Student: A glutamate on a helix of our target, putative prefoldin subunit 2 from Pentapetalae, meets all three binding loops of a nanobody.

The target is: MAGKVEGDGKEPINEQAVANIYGAIRSEINQIYSKITELEMEVSEHSLVINAIQPLDPSRRCYRMIGGVLVERTIKEVLPAVQRNKEGLEEVIARLNEALEKKKKELVALHREFL

The starting binder is: EVQLVESGGGLVQPGGSLRLSCAASGRTSSIYGMAWFRQAPGQEREFVAGISLRVGIILYADSVRGRFTNSRDNSKNTLYLQMNSLRAEDTAVYYCAALTRLGLGGFESEGVYDYWGQGTLVTVSS

In silico complex, binder last:
């Protein structure tokens, strides 16, 4: 591929390959970040529920939607379940943050390789 | 932006029933929760019933528990409040509220709601 000379010995072939890899890594970073944001919103929704019901009498009734069916429950039953769900979401977020940092390091390494 | 339009208010005798509707339009995919509040003359606005959409919890104020039922038609983005065994103290302007931003607080607190309807008057009188 002769056509273009802009620098040392890696212009046409290295430029296109680097751009493709850079784009793929950046796309993965964006996907992971978007998923983290979605899950953080779910965590916040669980917190809004916990904040509303945690100060209530444990024997007080509320309703839970299970598979499209409303089921009457007590706060004593519901609060631990909502708390466990929130914790599970937080664990997934932690794993995604680890994956995100790994991808960011890949991007930095790619940039350094072509300085 | 979300718009909320309440309907179904009116005059009813004690022991009667009414069904309120709140139609949501606009960016309804951003709604995380919906609730009914009411305000009687000379009183602060109070929580009546609310639903947390993704967590799936429905909570009622003690004063209406067993008499009011909150439900939602997802296909129409409409929140319903079925009010049975109505009493004079249920007389109020009923407001629909939607929560589209997530912050500190609980979904029974009026301060977490960022969109409000105009209200519909319910009068319970003999």
């Amino acid at each position: 591929m002769a056509g273009k000379v802009e620098g040392d010995g890696k212009e046409p072939i290295n430029e296109q390959a680097v751009a493709n890899i850079y784009g793929a890594i950046r796309s993965e970073i964006n996907q992971i970040y978007s998923k983290i944001t979605e899950l953080e919103m779910e965590v916040s929704e669980h917190s809004l529920v916990i904040n509303a019901i945690q100060p209530l009498d444990p024997s007080r009734r509320c309703y839970r939607m299970i598979g499209g069916v409303l089921v009457e429950r007590t706060i004593k039953e519901v609060l631990p379940a909502v708390q466990r769900n929130k914790e599970g979401l937080e664990e997934v977020i932690a794993r995604l943050n680890e994956a995100l940092e790994k991808k960011k390091k890949e991007l930095v390494a790619l940039h350094r390789e072509f300085l | 932006e979300v718009q909320l339009v309440e309907s179904g208010g009116g005059l009813v005798q004690p022991g009667g029933s009414l069904r309120l509707s709140c139609a949501a339009s606009g960016r309804t995919s951003s709604i995380y929760g919906m609730a009914w509040f009411r305000q009687a003359p000379g009183q602060e606005r109070e929580f009546v019933a609310g639903i947390s959409l993704r967590v799936g919890i429905i909570l009622y104020a003690d004063s209406v528990r067993g008499r009011f039922t909150n439900s939602r038609d997802n296909s129409k983005n409409t929140l319903y409040l079925q009010m049975n065994s109505l009493r004079a103290e249920d007389t109020a302007v009923y407001y629909c509220a939607a929560l589209t931003r997530l912050g500190l607080g609980g979904f029974e607190s009026e301060g977490v709601y960022d969109y409000w309807g105009q209200g519909t008057l319910v009068t319970v009188s003999s």

With each chain numbered sequentially, rather than by antibody convention, how do they fit?

Tutor: That is target Glu45, which forms a salt bridge with binder Arg54 in CDR2. The same loop pairs its backbone with target Tyr63 and Met65, while CDR1 and CDR3 rest against the helix. All structures and binding changes here are computed, not measured.

Student: I claim the binder mutant with p.Arg101Pro and p.Glu108Asp is predicted to bind better. Agree or disagree?

Tutor: Agree; it becomes the current lead. In CDR3, Pro101 meets target Leu48, where arginine had no lasting contact. Glu108 lay against target Ala52, whereas the shorter Asp108 pairs with target Arg60, which loses its salt bridge to binder Asp62. Either change could be responsible.

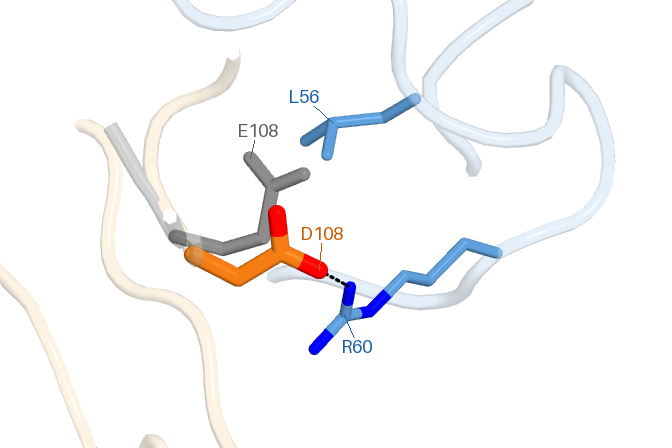
Binder p.Glu108Asp, old side chain gray and new orange, with target Leu56 and Arg60 in blue. Only one of the repeated predictions is pictured each time, with dashes for its possible hydrogen bonds; the text follows the consensus of the predictions, so the two can differ.

Student: Is the predicted effect of p.Leu99Met with p.Gly105Tyr enhancing, neutral or detrimental?

Tutor: Strongly detrimental. Binder position 99 has no stable contact either way, and 105 still only grazes the target, so contacts explain little. CDR3 may need glycine's flexibility.

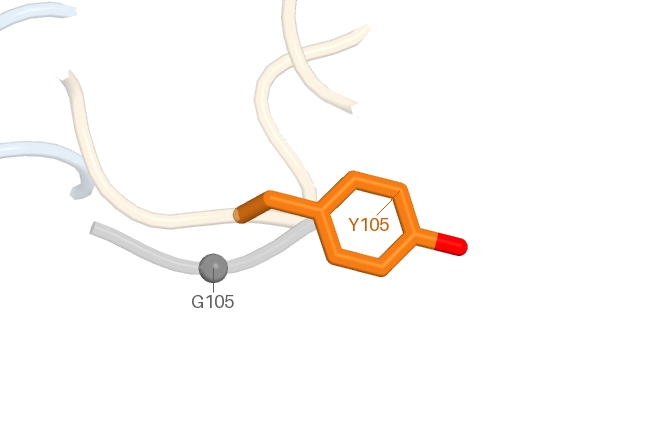
Binder p.Gly105Tyr, with no target residue near enough to draw.

Student: Do p.Arg54Tyr and p.Thr100Trp weaken predicted binding?

Tutor: Yes, greatly, and no reliable pose emerges. Tyrosine cannot replace arginine's salt bridge to target Glu45, though tryptophan might also crowd a spot where threonine just brushed target Leu48.

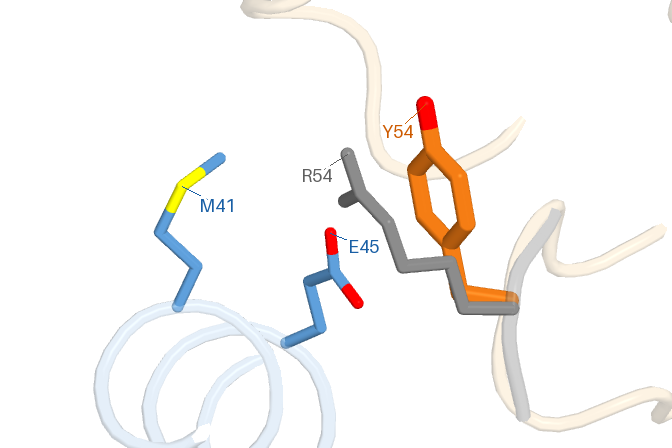
Binder p.Arg54Tyr with target Met41 and Glu45.

Student: Do p.Val55Phe and p.Leu99Val disrupt the modelled association?

Tutor: Yes, severely, leaving the pose uncertain. Binder Val55 nestled among target Glu45, His46, Val49 and Val82, while binder Leu99 had no regular partner. Phenylalanine may be too bulky, but its effect isn't isolated.

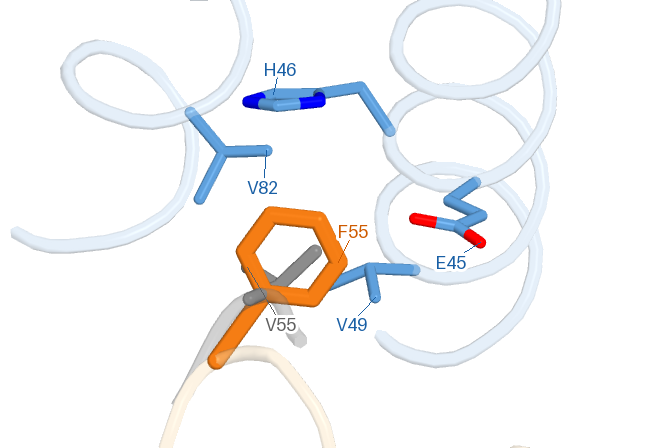
Binder p.Val55Phe with target Glu45, His46, Val49 and Val82.

Student: True or false: p.Tyr32Met with p.Leu99Val boosts predicted affinity.

Tutor: False; it stays about level, so the current lead stands. In CDR1, Met32 keeps tyrosine's contacts with target Glu45 and Leu48 and adds Ser44; binder Val99 also reaches that leucine. Tolerating Val99 here points suspicion at binder Phe55 in the previous mutant.

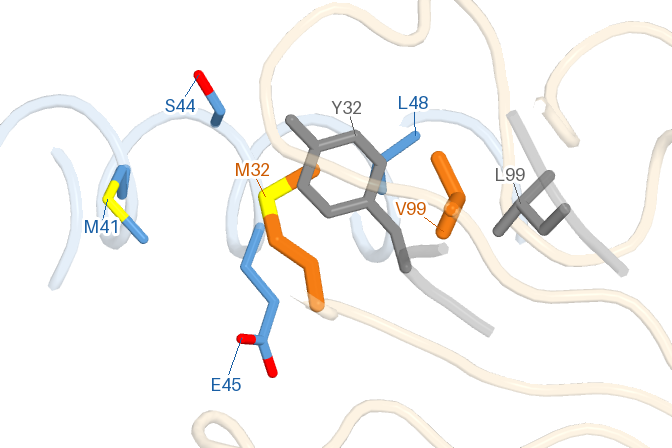
Binder p.Tyr32Met and p.Leu99Val with target Met41, Ser44, Glu45 and Leu48.

Student: I claim p.Leu59Phe with p.Phe107Leu improves computed binding. Agree?

Tutor: Disagree; it worsens. Binder Leu59 touched target Arg60 and Cys62; phenylalanine reaches target Ile53, Leu56, Cys62 and Ile75. But binder Leu107 loses the backbone hydrogen bond and close packing with target Ala52, which may outweigh that added hydrophobic contact.

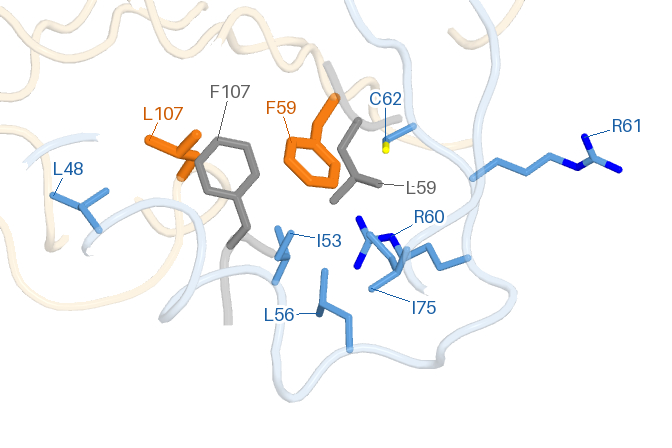
Binder p.Leu59Phe and p.Phe107Leu with target Leu48, Ile53, Leu56, Arg60, Cys62 and Ile75.

Student: How would you classify the predicted effect of p.Val55Ile with p.Ile58Leu?

Tutor: Neutral, so neither is kept. Binder Ile55 stays in valine's niche but loses target Val82 and the backbone bond to Glu45. Binder Leu58 still pairs with target Tyr63 and touches Leu70. Similar aliphatic side chains seem acceptable.

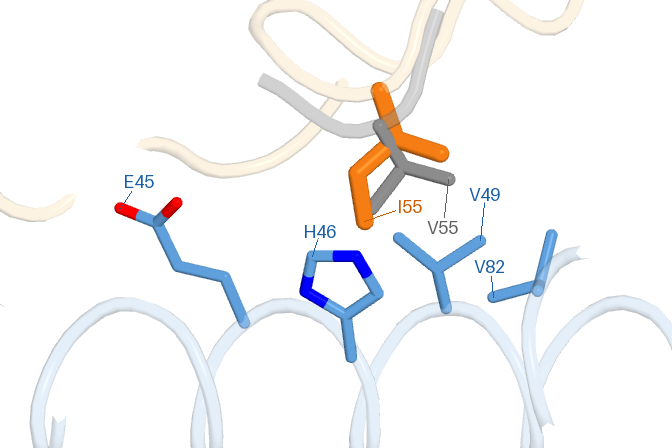
Binder p.Val55Ile with target Glu45, His46, Val49 and Val82.

Student: Are p.Ile58Lys and p.Asp108Trp expected to make a weaker binder?

Tutor: Yes, far weaker, with no dependable placement. Lysine brings charge where isoleucine lay against hydrophobic target Leu70, and tryptophan cannot keep the salt bridge to target Arg60. Either could hurt.

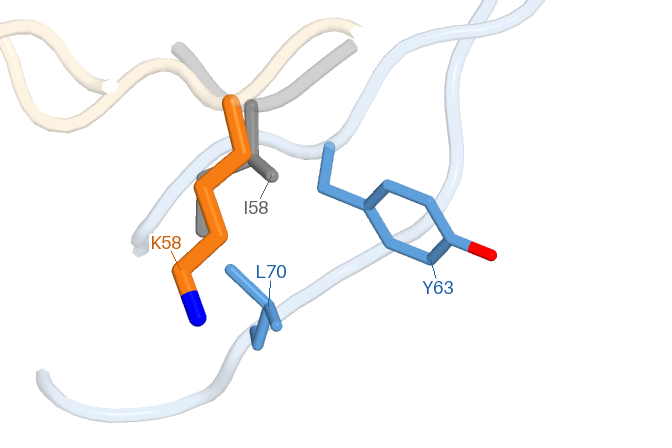
Binder p.Ile58Lys with target Tyr63 and Leu70.

Student: Do p.Leu104Arg and p.Gly106Ser disrupt the predicted association?

Tutor: No, they promote it, and both join the current lead. In CDR3, Ser106 settles against target Pro55, which glycine only skimmed; position 104 has no persistent contact before or after. Binder Tyr32 gains a hydrogen bond to target Ser44, while binder Pro101 leaves target Leu48. The new packing may help, but the credit can't be divided.

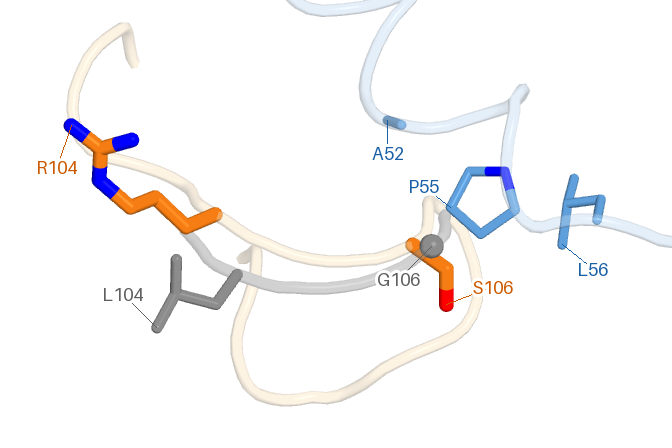
Binder p.Gly106Ser and p.Leu104Arg with target Ala52, Pro55 and Leu56.

Student: True or false: p.Ile58Leu with p.Leu99Val raises computed affinity.

Tutor: False; it falls. Binder Leu58 preserves isoleucine's contacts, but in the current lead Leu99 touches target Leu48, and the shorter valine doesn't. That may explain why changes tolerated earlier now carry a cost.

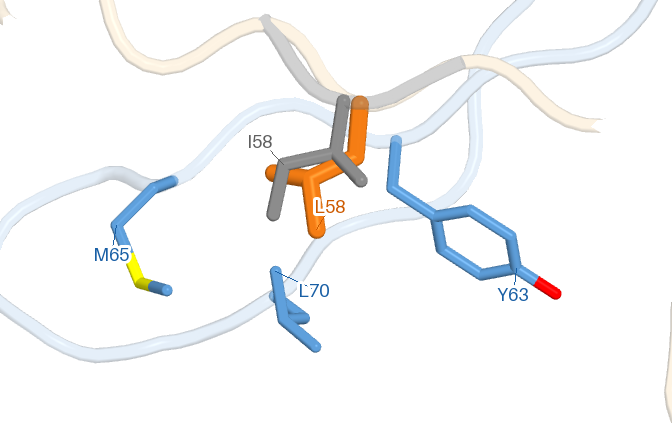
Binder p.Ile58Leu with target Tyr63, Met65 and Leu70.

Student: I claim p.Val55Phe with p.Ile58Leu gives a better predicted binder. Agree?

Tutor: Disagree; a worse one. Binder Phe55 trades its contacts with target Glu45 for a backbone bond to Arg64, and binder Leu58 packs against target Tyr63 instead of Leu70. The ring may be shifting CDR2.

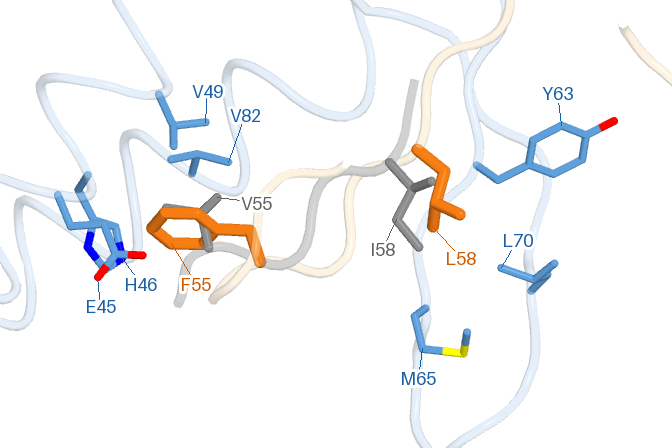
Binder p.Val55Phe and p.Ile58Leu with target Glu45, His46, Val49, Tyr63 and Leu70.

Student: Enhancing, neutral or detrimental: what is predicted for p.Gly33Ile with p.Val55Phe?

Tutor: Detrimental. In CDR1, Ile33 gains only a glancing touch on target Ala52. Binder Phe55 again bonds to target Arg64 rather than Glu45, and here loses Val82. Every mutant with this phenylalanine has fared worse, suggesting a size limit.

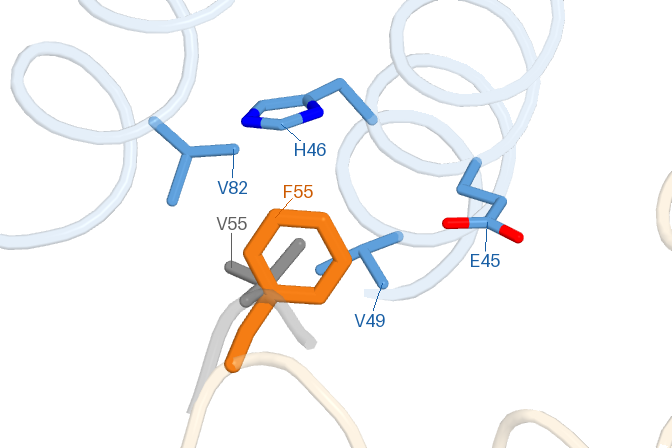
Binder p.Val55Phe with target Glu45, His46, Val49 and Val82.

Student: Do p.Tyr32Ser and p.Phe107Met weaken modelled binding?

Tutor: No, it is about unchanged, and the current lead stays. Binder Met107 preserves the backbone bond and packing with target Ala52. Binder Ser32 keeps target Glu45 but loses Ser44 and Leu48, so those tyrosine contacts look dispensable. So do the backbone bonds from binder Leu53 and Val55 to that glutamate, which also vanish.

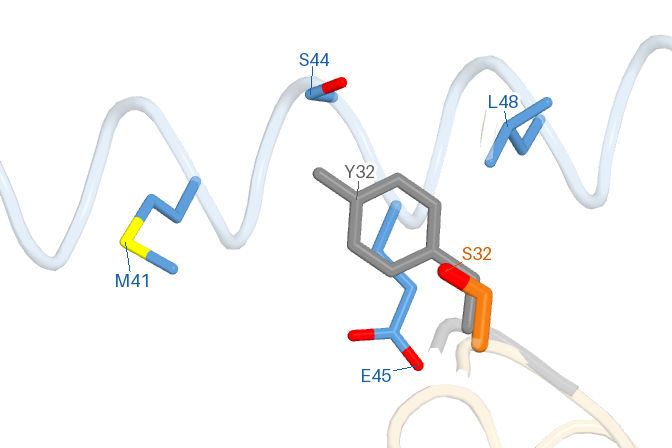
Binder p.Tyr32Ser with target Met41, Ser44, Glu45 and Leu48.

Student: Do p.Ser52Ala and p.Ile58Leu disrupt the computed association?

Tutor: No, it is essentially unaffected, and neither is adopted. In CDR2, Ala52 rests on target Val49, which serine scarcely reached, and binder Leu58 retains isoleucine's contacts. Binder Tyr32 loses target Ser44 without evident net cost.

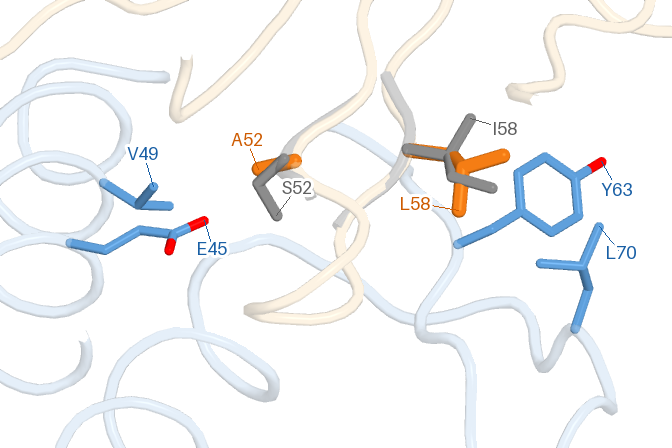
Binder p.Ile58Leu and p.Ser52Ala with target Glu45, Val49, Tyr63 and Leu70.

Student: True or false: p.Tyr32Trp with p.Ser106Asn boosts expected affinity.

Tutor: False; it drops sharply. Binder Trp32 shifts from target Ser44 and Leu48 to Met41 and Glu42, while binder Asn106 leaves target Pro55 for Asn51 and Ala52. Either larger side chain may unseat its loop.

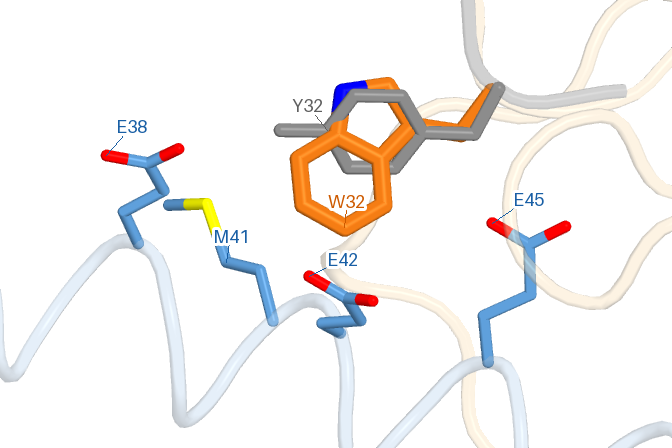
Binder p.Tyr32Trp with target Glu38, Met41, Glu42 and Glu45.

Student: I claim p.Ser30Thr with p.Ser106Phe beats the current lead in predicted binding. Agree?

Tutor: Disagree; it is far worse. Binder position 30 has no firm contact either way. Binder Phe106 still touches target Pro55, but its neighbour Phe107 loses both bond and packing with target Ala52. Bulk at 106 plausibly displaces CDR3.

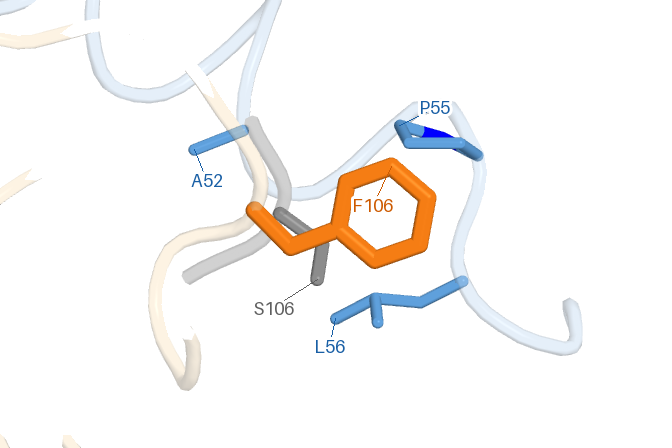
Binder p.Ser106Phe with target Ala52, Pro55 and Leu56.

Student: How would you classify p.Arg54Ile with p.Gly103Leu for predicted affinity?

Tutor: Detrimental. Binder Ile54 still touches target Glu45 but loses the salt bridge and backbone bond, and binder Leu103 loses glycine's faint contact with target Leu48. The missing charge would fit both replacements of binder Arg54, though neither comes alone.

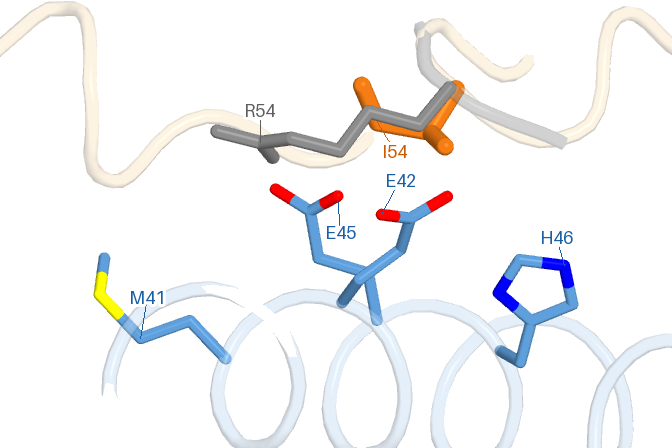
Binder p.Arg54Ile with target Met41, Glu42, Glu45 and His46.

Student: Which design comes out best?

Tutor: The one carrying p.Arg101Pro, p.Leu104Arg, p.Gly106Ser and p.Glu108Asp, all in CDR3. It is predicted to bind far better than the start, with moderate confidence in the interface.

Its sequence is: EVQLVESGGGLVQPGGSLRLSCAASGRTSSIYGMAWFRQAPGQEREFVAGISLRVGIILYADSVRGRFTNSRDNSKNTLYLQMNSLRAEDTAVYYCAALTPLGRGSFDSEGVYDYWGQGTLVTVSS

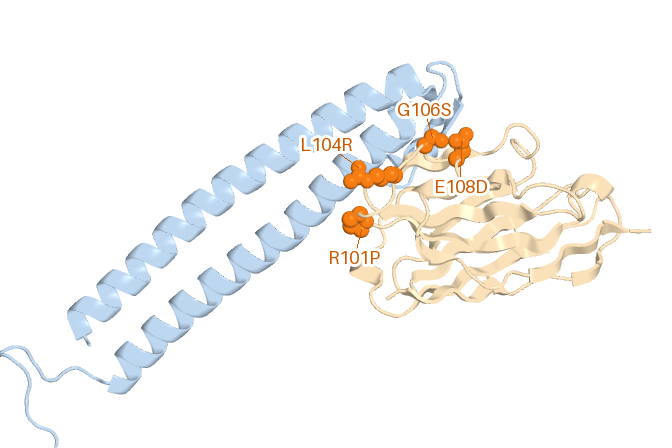
The final complex, target pale blue and binder pale orange, with changed side chains as orange spheres.

Student: So what does this target want from a binder?

Tutor: The predictions favor a CDR2 whose Gly56 and Ile58 backbones pair with the target's strand. They favor arginine at binder 54 for target Glu45, a compact aliphatic residue at 55 for the niche around target Val49, and an aliphatic one at 58 for target Leu70.

In CDR3, they favor leucine at 99 against target Leu48, a small serine at 106 beside target Pro55, phenylalanine or methionine at 107 on target Ala52, and aspartate at 108 facing target Arg60. Binder Pro101 and Arg104 accompany the gains without steady contacts in the final complex.

Because the changes come in pairs, each preference is an inference. On that footing, avoid bulky rings at binder 55, 105, 106 and 108, tryptophan at the otherwise tolerant 32, charge at 58, and loss of the salt bridges to target Glu45 and Arg60.